The target was a transmembrane protein from Rhodopirellula.

Target sequence, possibly one domain of the protein: MVDVFAKTPRYVLKDGANPTGPPVISAAADPHSVVIHGFSDKPDYDVFVSASSLELTPYPLVKGFLKNQCELDTDVLRLIVLDPVSPTQACLDATTLQAVLEALRIGSKSVPVSHRLRRDPSSSGYRIEPIACSSPASPLS

Starting minibinder sequence: PSARELIRELFNKFEEKYGNNKGDADDFMDEARSREELKEKVKSLYAWMKDIISEEDYLKIIKALN

The two are predicted to dock like this:
């Protein structure tokens, strides 16, 4: 299995006080999830914003925010989408907020892609699919 | 004023608009491993947030980091 990596996101996209993310569809058996948009590259961010509604603001992604989110309900899967270019993009790569926190702590410019979101053609939302990981379960405690 | 004080003042303006936490400025600065890295982070912040960060505020911070 070859791991897929993406640039560590450095900015989120805010609507007022709250980071925004794609709409997510879950079945009753799925874990609860929270997903936000993340950006590492200003030109890609500009393309994304030009294709979406106005009044969204970039804001720096800092360790305190990540720690706070990771300390909330641990039964919730918390993801960040990696450099989306359109709000209607068919497939999105994502990683966990914990992986981003670790990347910032060690100064890594990359994060593993741990999940994929696929746009559901019958609705406006995305379904989350985990990607197999070469480092199962133990390394980020 | 020091660069750290100027960056905190900048983030206080963000707090008024976005409801952000006071600790964001210190987190932002503490993630930098050197003065040079902090300067690059401030340049990036200005490039991303030009509509909100005045050139005057940006130049004061960069001067304080020189």
């Amino acid at each position: 299995m070859v791991d897929v990596f993406a640039k560590t996101p450095r900015y989120v996209l805010k609507d007022g006080a709250n980071p925004t993310g794609p709409p997510v569809i879950s079945a009753a058996a799925d874990p609860h999830s929270v997903v936000i948009h993340g950006f590492s590259d200003k030109p890609d961010y500009d393309v994304f914003v030009s294709a979406s509604s106005l009044e969204l603001t970039p804001y720096p992604l800092v360790k305190g925010f990540l720690k706070n989110q990771c300390e909330l309900d641990t039964d919730v899967l918390r993801l960040i989408v990696l450099d989306p270019v359109s709000p209607t993009q068919a497939c999105l790569d994502a990683t966990t907020l914990q992986a981003v926190l670790e990347a910032l702590r060690i100064g890594s410019k990359s994060v593993p892609v741990s999940h994929r979101l696929r746009r559901d053609p019958s609705s406006s939302g995305y379904r989350i699919e985990p990607i197999a990981c070469s480092s199962p379960a133990s390394p980020l405690s | 004023p020091s660069a750290r004080e100027l960056i905190r003042e900048l983030f206080n303006k963000f707090e008024e608009k976005y409801g952000n936490n006071k600790g964001d400025a210190d987190d932002f600065m503490d993630e930098a491993r050197s003065r040079e890295e902090l300067k690059e982070k401030v340049k990036s912040l200005y490039a991303w947030m030009k509509d909100i960060i005045s050139e005057e505020d940006y130049l004061k911070i960069i001067k304080a980091l020189n």

All structures and binding effects described here were computed, not measured.

The first candidate, Glu31Ile + Leu45Ile, scored far below its parent, the starting design. Binder Glu31 had hydrogen-bonded to the backbone of target Lys63, which an isoleucine side chain cannot do. Binder Ile45 kept a backbone hydrogen bond to target Tyr11 but no longer nestled against it, and the binder shifted. Either loss could have contributed.

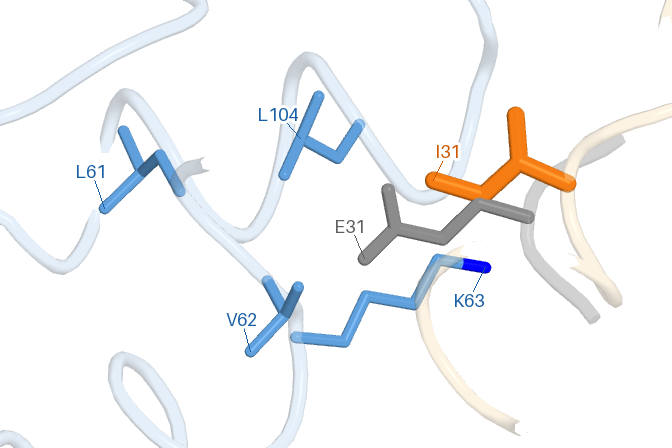
Glu31Ile is shown near target Val62 and Lys63, with the old side chain gray, the new one orange and target residues blue. Throughout, dashed lines are the polar contacts of just the one model drawn; some don't hold up in repeat predictions, and the text doesn't count them.

Ser44Asp + Ala47Ser was predicted to strengthen binding and became the parent. Like the serine it replaced, binder Asp44 hydrogen-bonded to target Tyr11, but its negative charge added a salt bridge to target Arg10. Binder Lys41 also ceased to sit near that like-charged arginine. Since binder residue 47 only grazed target Lys42 before and after, better charge pairing was a plausible explanation, though neither change was tested alone.

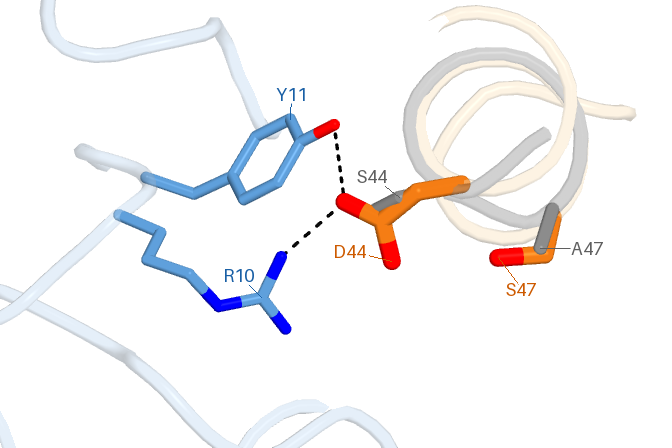
Ser44Asp + Ala47Ser is shown with target Arg10 and Tyr11.

Tyr18Lys + Asp24Phe was inferior by the score and was dropped. Binder Tyr18 had lain against target Thr57 and Tyr59 and shared a backbone hydrogen bond with target Ala17; lysine kept none of this. Binder Phe24 reached target Tyr59, Val62 and Phe65 but gave up aspartate's hydrogen bond to Tyr59. The added nonpolar contact apparently fell short, even with a new bond from binder Glu15 to that tyrosine.

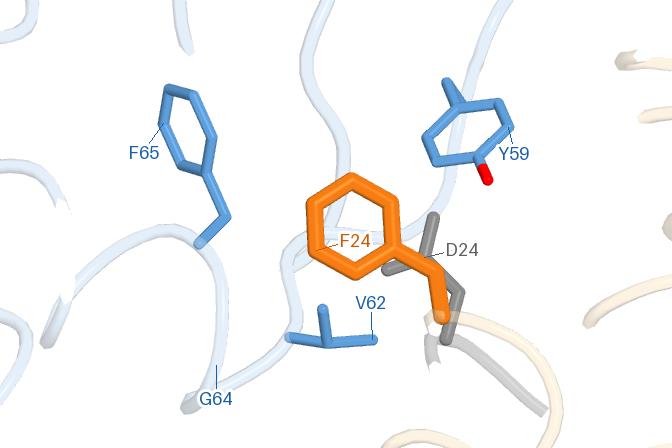
Asp24Phe appears among target Tyr59, Val62 and Phe65.

Asp27Asn + Leu45Ile scored below the parent. In the binder's second helix, Asn27 stayed against target Val62 but lost the hydrogen bond to the backbone of target Gly64, perhaps because an amide is a weaker acceptor than a carboxylate. Binder Ile45 retained leucine's partners this time, although its different shape may also have mattered.

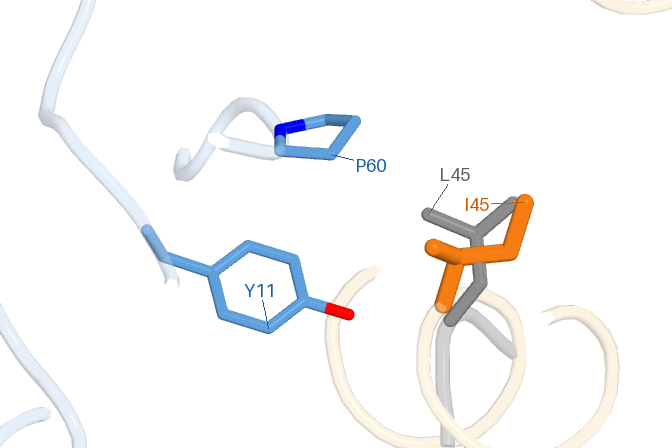
Leu45Ile is drawn beside target Tyr11 and Pro60.

Leu45Ala + Ile52Val scored about level with the parent, which was retained. Binder Ala45 kept only its backbone hydrogen bond to target Tyr11, and binder Val52 scarcely reached target Thr57. Target Pro60 lost contact with binder residues 11 and 45 but met binder Met49, which may have compensated for the smaller side chains.

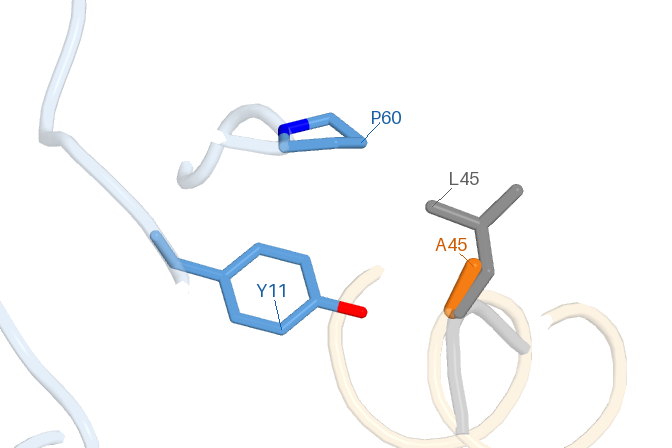
Leu45Ala is shown with target Tyr11 and Pro60.

The pair Phe11Leu + Ser47Lys was predicted to weaken binding. The ring of Phe11, in the binder's first helix, had rested on target Pro60, whereas leucine found no lasting partner. Binder Lys47 lay against target Lys42, bringing like charges together, and binder Tyr18 lost its backbone bond to target Ala17. Any of these could have been costly.

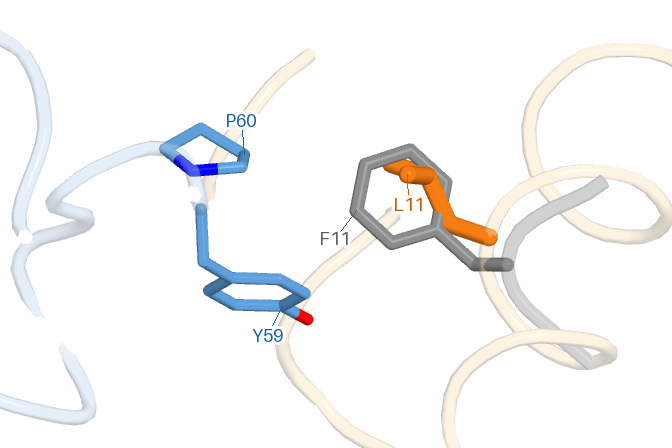
Phe11Leu appears near target Tyr59 and Pro60.

With Phe11Trp + Asp27Lys, the candidate scored far below the parent. Binder Trp11 still covered target Pro60 and added a hydrogen bond to target Tyr59, although binder Asp24 no longer pressed against that tyrosine. Binder Lys27 touched target Gly64 but lost both the bond to its backbone and the contact with target Val62. Lysine's side chain cannot accept a hydrogen bond, consistent with a preference for aspartate there.

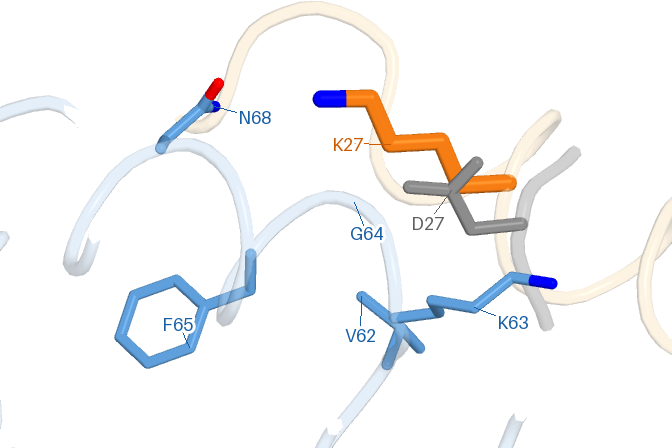
Asp27Lys is drawn with target Val62, Lys63 and Gly64.

Met49Phe + Ile52Phe was far inferior by the score. In the loop after the binder's third helix, Phe49 turned methionine's glancing contacts into close ones, engaging target Tyr11, Pro58, Tyr59 and Pro60. However, binder Phe52 lost target Thr57, and binder Tyr18 lost its bond to target Ala17. The two rings may have been too bulky to fit without disturbing other contacts.

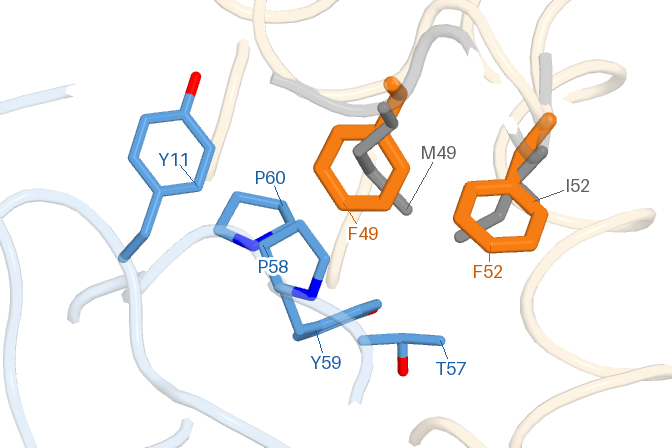
Met49Phe + Ile52Phe is shown with target Tyr11 and Thr57 through Pro60.

Glu31Asp + Leu45Pro was predicted to weaken binding greatly. Binder Asp31 kept its hold on target Lys63 and added a salt bridge. Binder Pro45, however, lost leucine's backbone bond to target Tyr11 and its fit against target Pro60, while binder Ile52 left target Thr57. Proline lacks a backbone NH and tends to distort helices, so disruption of the third helix was a likely cause.

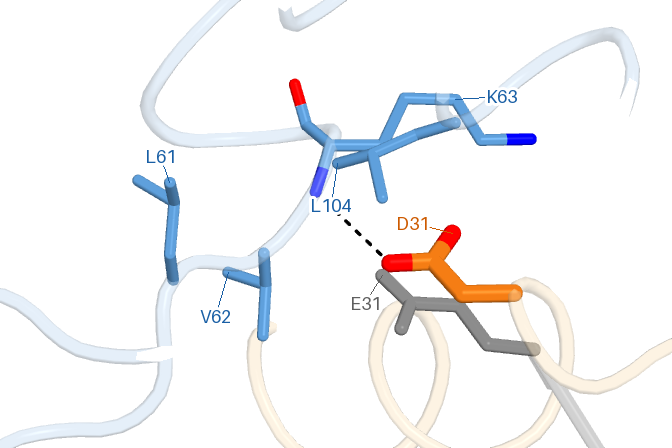
Glu31Asp appears beside target Val62 and Lys63.

Asp44Glu + Trp48Tyr scored above the parent, and both changes were carried forward. The longer binder Glu44 kept the salt bridge to target Arg10 and lay along Arg10 and Tyr11, though without the hydrogen bond to the latter. Binder Tyr48 gave up target Phe39 and Asp41, kept Tyr11, Lys42 and Tyr45, and gained Pro58. Binder Ser47 formed a backbone hydrogen bond to target Lys42, while binder Ile52 lost target Thr57. The smaller ring may have seated better, but its effect was not isolated.

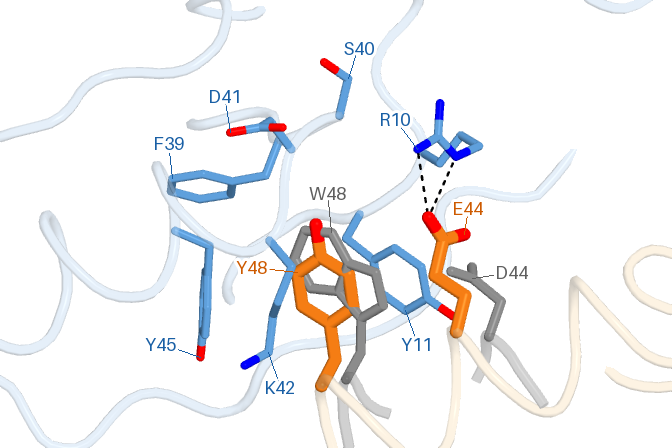
Asp44Glu + Trp48Tyr is shown with target Arg10, Tyr11, Lys42 and Tyr45.

Phe11Trp + Glu44Asp was inferior to this new parent by the score. Binder Trp11 traded close packing against target Tyr59 for a hydrogen bond, and binder Asp44 bonded to target Tyr11 while keeping the salt bridge. Binder Asn20 lost target Lys14 and Tyr59, both of which binder Tyr18 now touched. These mixed exchanges gave no clear explanation.

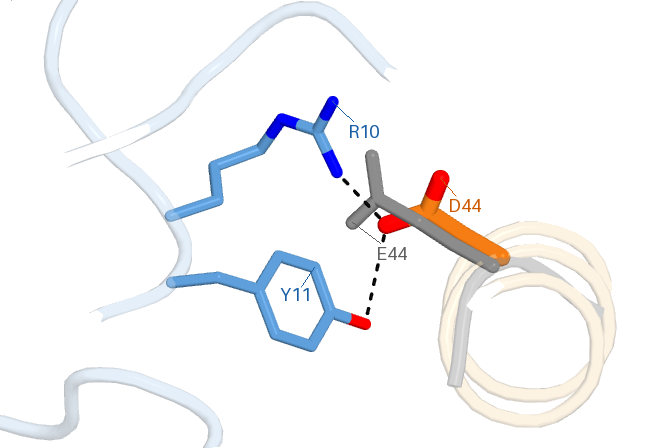
Glu44Asp is drawn beside target Arg10 and Tyr11.

Phe11Trp + Glu15Leu left predicted binding essentially unchanged, so the parent stayed. Binder Trp11 hydrogen-bonded to target Tyr59 while remaining against both Tyr59 and Pro60. Binder Leu15 merely brushed that tyrosine, where glutamate had made no stable contact, and binder Asn20 slipped away from it. Gains and losses may have cancelled.

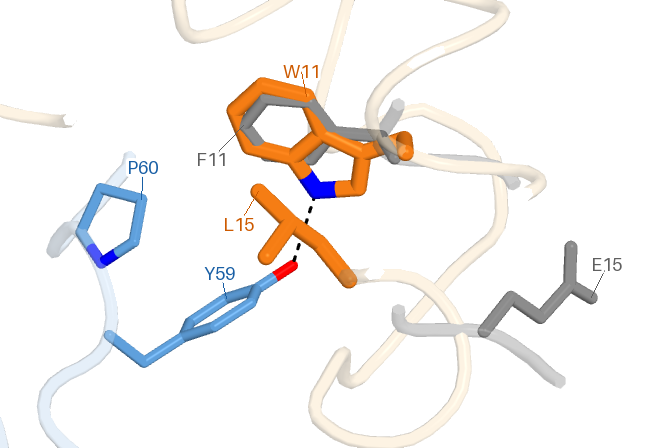
Phe11Trp + Glu15Leu appears with target Tyr59 and Pro60.

Arg33Gln + Glu44Met scored far below the parent. Uncharged binder Met44 still touched target Tyr11 but could not form the salt bridge to target Arg10. Binder Ser47 lost its bond to target Lys42, although binder Tyr48 gained one to the backbone of target Asp41. Binder Arg33 had offered only faint loop contacts for glutamine to lose, making the missing charge pair the likelier cause.

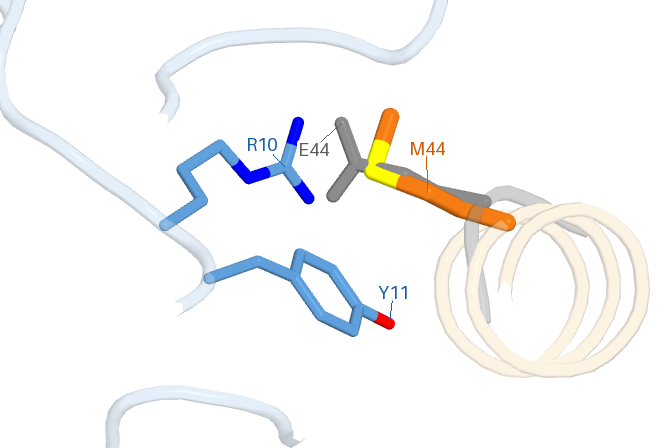
Glu44Met is shown near target Arg10 and Tyr11.

Together, Asn20Asp + Glu44Asp were predicted to weaken binding. Binder loop residue Asn20 had hydrogen-bonded to target Lys14 and leaned on target Tyr59. Aspartate held neither, despite a charge complementary to lysine, and binder Phe11 also lost that tyrosine. Binder Asp44 kept its salt bridge, so the contacts pointed tentatively to the loop change.

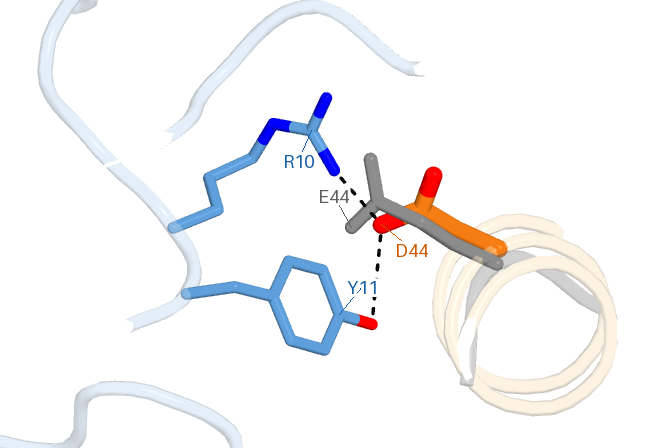
Glu44Asp appears with target Arg10 and Tyr11.

Leu45Val + Tyr48Phe proved far inferior by the score. Both binder positions kept their partners around target Tyr11, so the contacts did not explain the drop. Valine's poor helix-forming tendency and the loss of the tyrosine hydroxyl were both possible reasons.

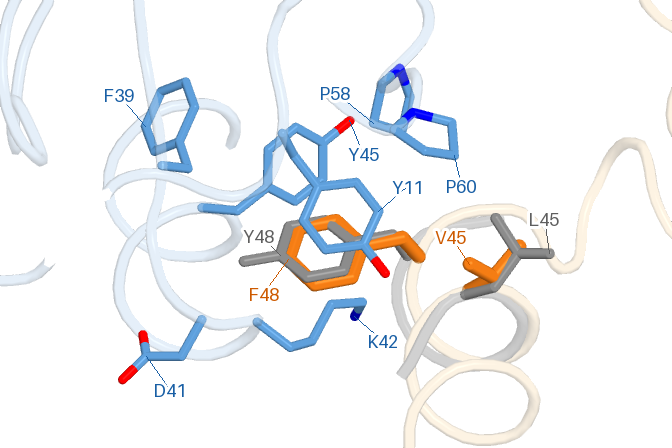
Leu45Val + Tyr48Phe is drawn with target Tyr11, Lys42, Tyr45, Pro58 and Pro60.

Asp24Gly + Glu31Ala was predicted to weaken binding sharply. No reliable bound arrangement emerged, so the new contacts were unknown. In the parent, binder Asp24 had hydrogen-bonded to target Tyr59, and binder Glu31 to the backbone of target Lys63. The changes removed both polar side chains, and glycine may also have loosened the second helix.

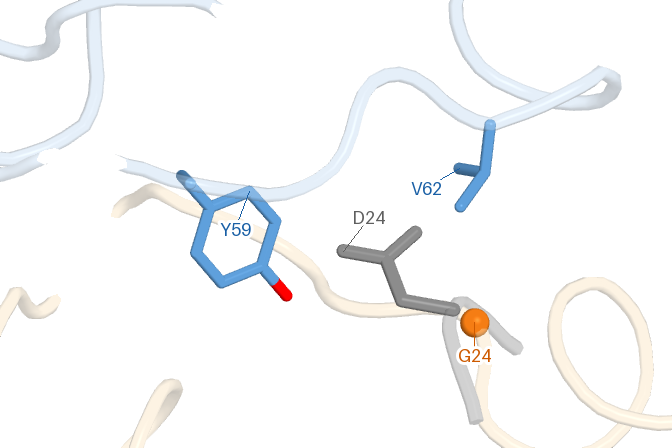
Asp24Gly is shown near target Tyr59 and Val62, with the candidate laid onto the parent's pose.

Glu15Leu + Glu44Asp was superior by the score and replaced the parent. Binder Asp44 kept the salt bridge to target Arg10 and regained the hydrogen bond to target Tyr11. Binder residue 15 still had no lasting target contact, but nearby Lys17 and Tyr18 gained backbone hydrogen bonds to target Ala17 and Lys14, respectively, and binder Tyr18 met target Gly16. Leucine may have helped indirectly by settling the first helix. Since neither change had brought a gain in its other pairings on the same parent, the credit belonged to the combination.

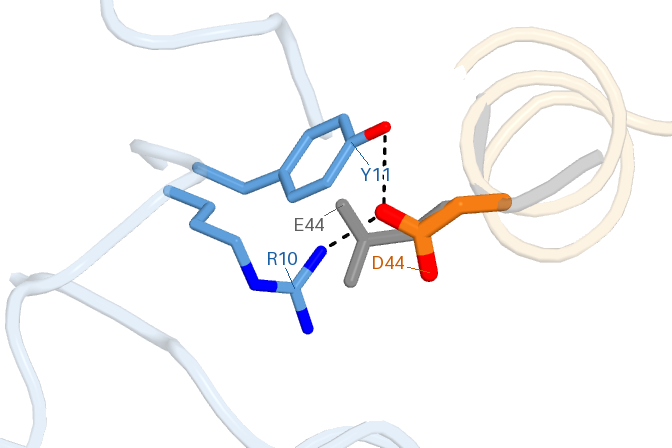
Glu44Asp is shown beside target Arg10 and Tyr11.

Asp27Glu + Tyr48Phe scored far below that parent. The longer binder Glu27 kept its charge but missed the backbone of target Gly64, suggesting that reach mattered. Lacking a hydroxyl, binder Phe48 lost the hydrogen bond to the backbone of target Lys42, and it also left target Pro58. The new backbone bonds of binder Lys17 and Tyr18 disappeared too.

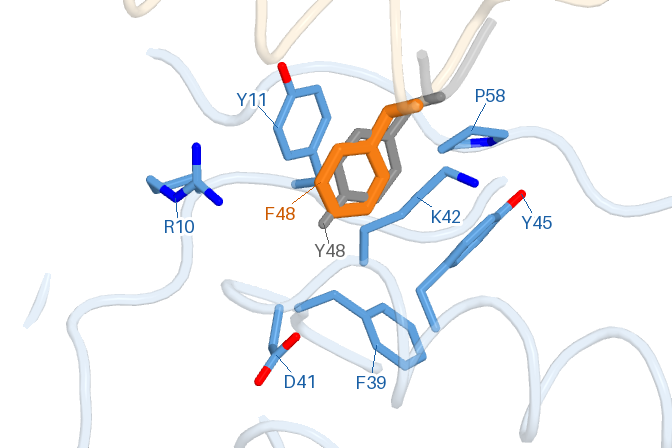
Tyr48Phe appears among target Tyr11, Lys42, Tyr45 and Pro58.

The best design overall differed from the start by Glu15Leu + Ser44Asp + Ala47Ser + Trp48Tyr. It scored far above the starting design, and its interface was predicted with confidence.

Final sequence: PSARELIRELFNKFLEKYGNNKGDADDFMDEARSREELKEKVKDLYSYMKDIISEEDYLKIIKALN

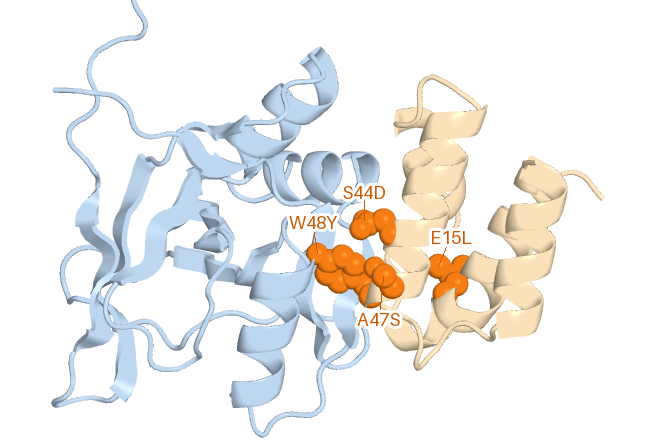
The final complex is shown with the target pale blue, the binder pale orange and the side chains that differ from the start as orange spheres.

The predictions favored an acidic side chain at binder position 44, facing target Arg10 and Tyr11, with the choice of aspartate or glutamate depending on the accompanying changes. They favored tyrosine at binder position 48, its ring among target Tyr11, Tyr45 and Pro58 and its hydroxyl within reach of the target Lys42 backbone. Binder Phe11, Phe14, Tyr18, Phe28 and Leu45 supplied aromatic and nonpolar cover for target Tyr59 and Pro60. Around them, the short polar side chains of binder Asn20, Asp24 and Asp27 bonded to target Lys14, Tyr59 and Gly64, respectively.

Because changes always came in pairs, the warnings remained inferences. In the binder, the predictions disfavored beta-branched residues or proline at 45, phenylalanine at 48, paired bulky rings at 49 and 52, loss of the charge at 44, and replacement of Asn20, Asp24 or Asp27. On the whole, they favored preserving these hydrogen bonds and the salt bridge over adding nonpolar bulk.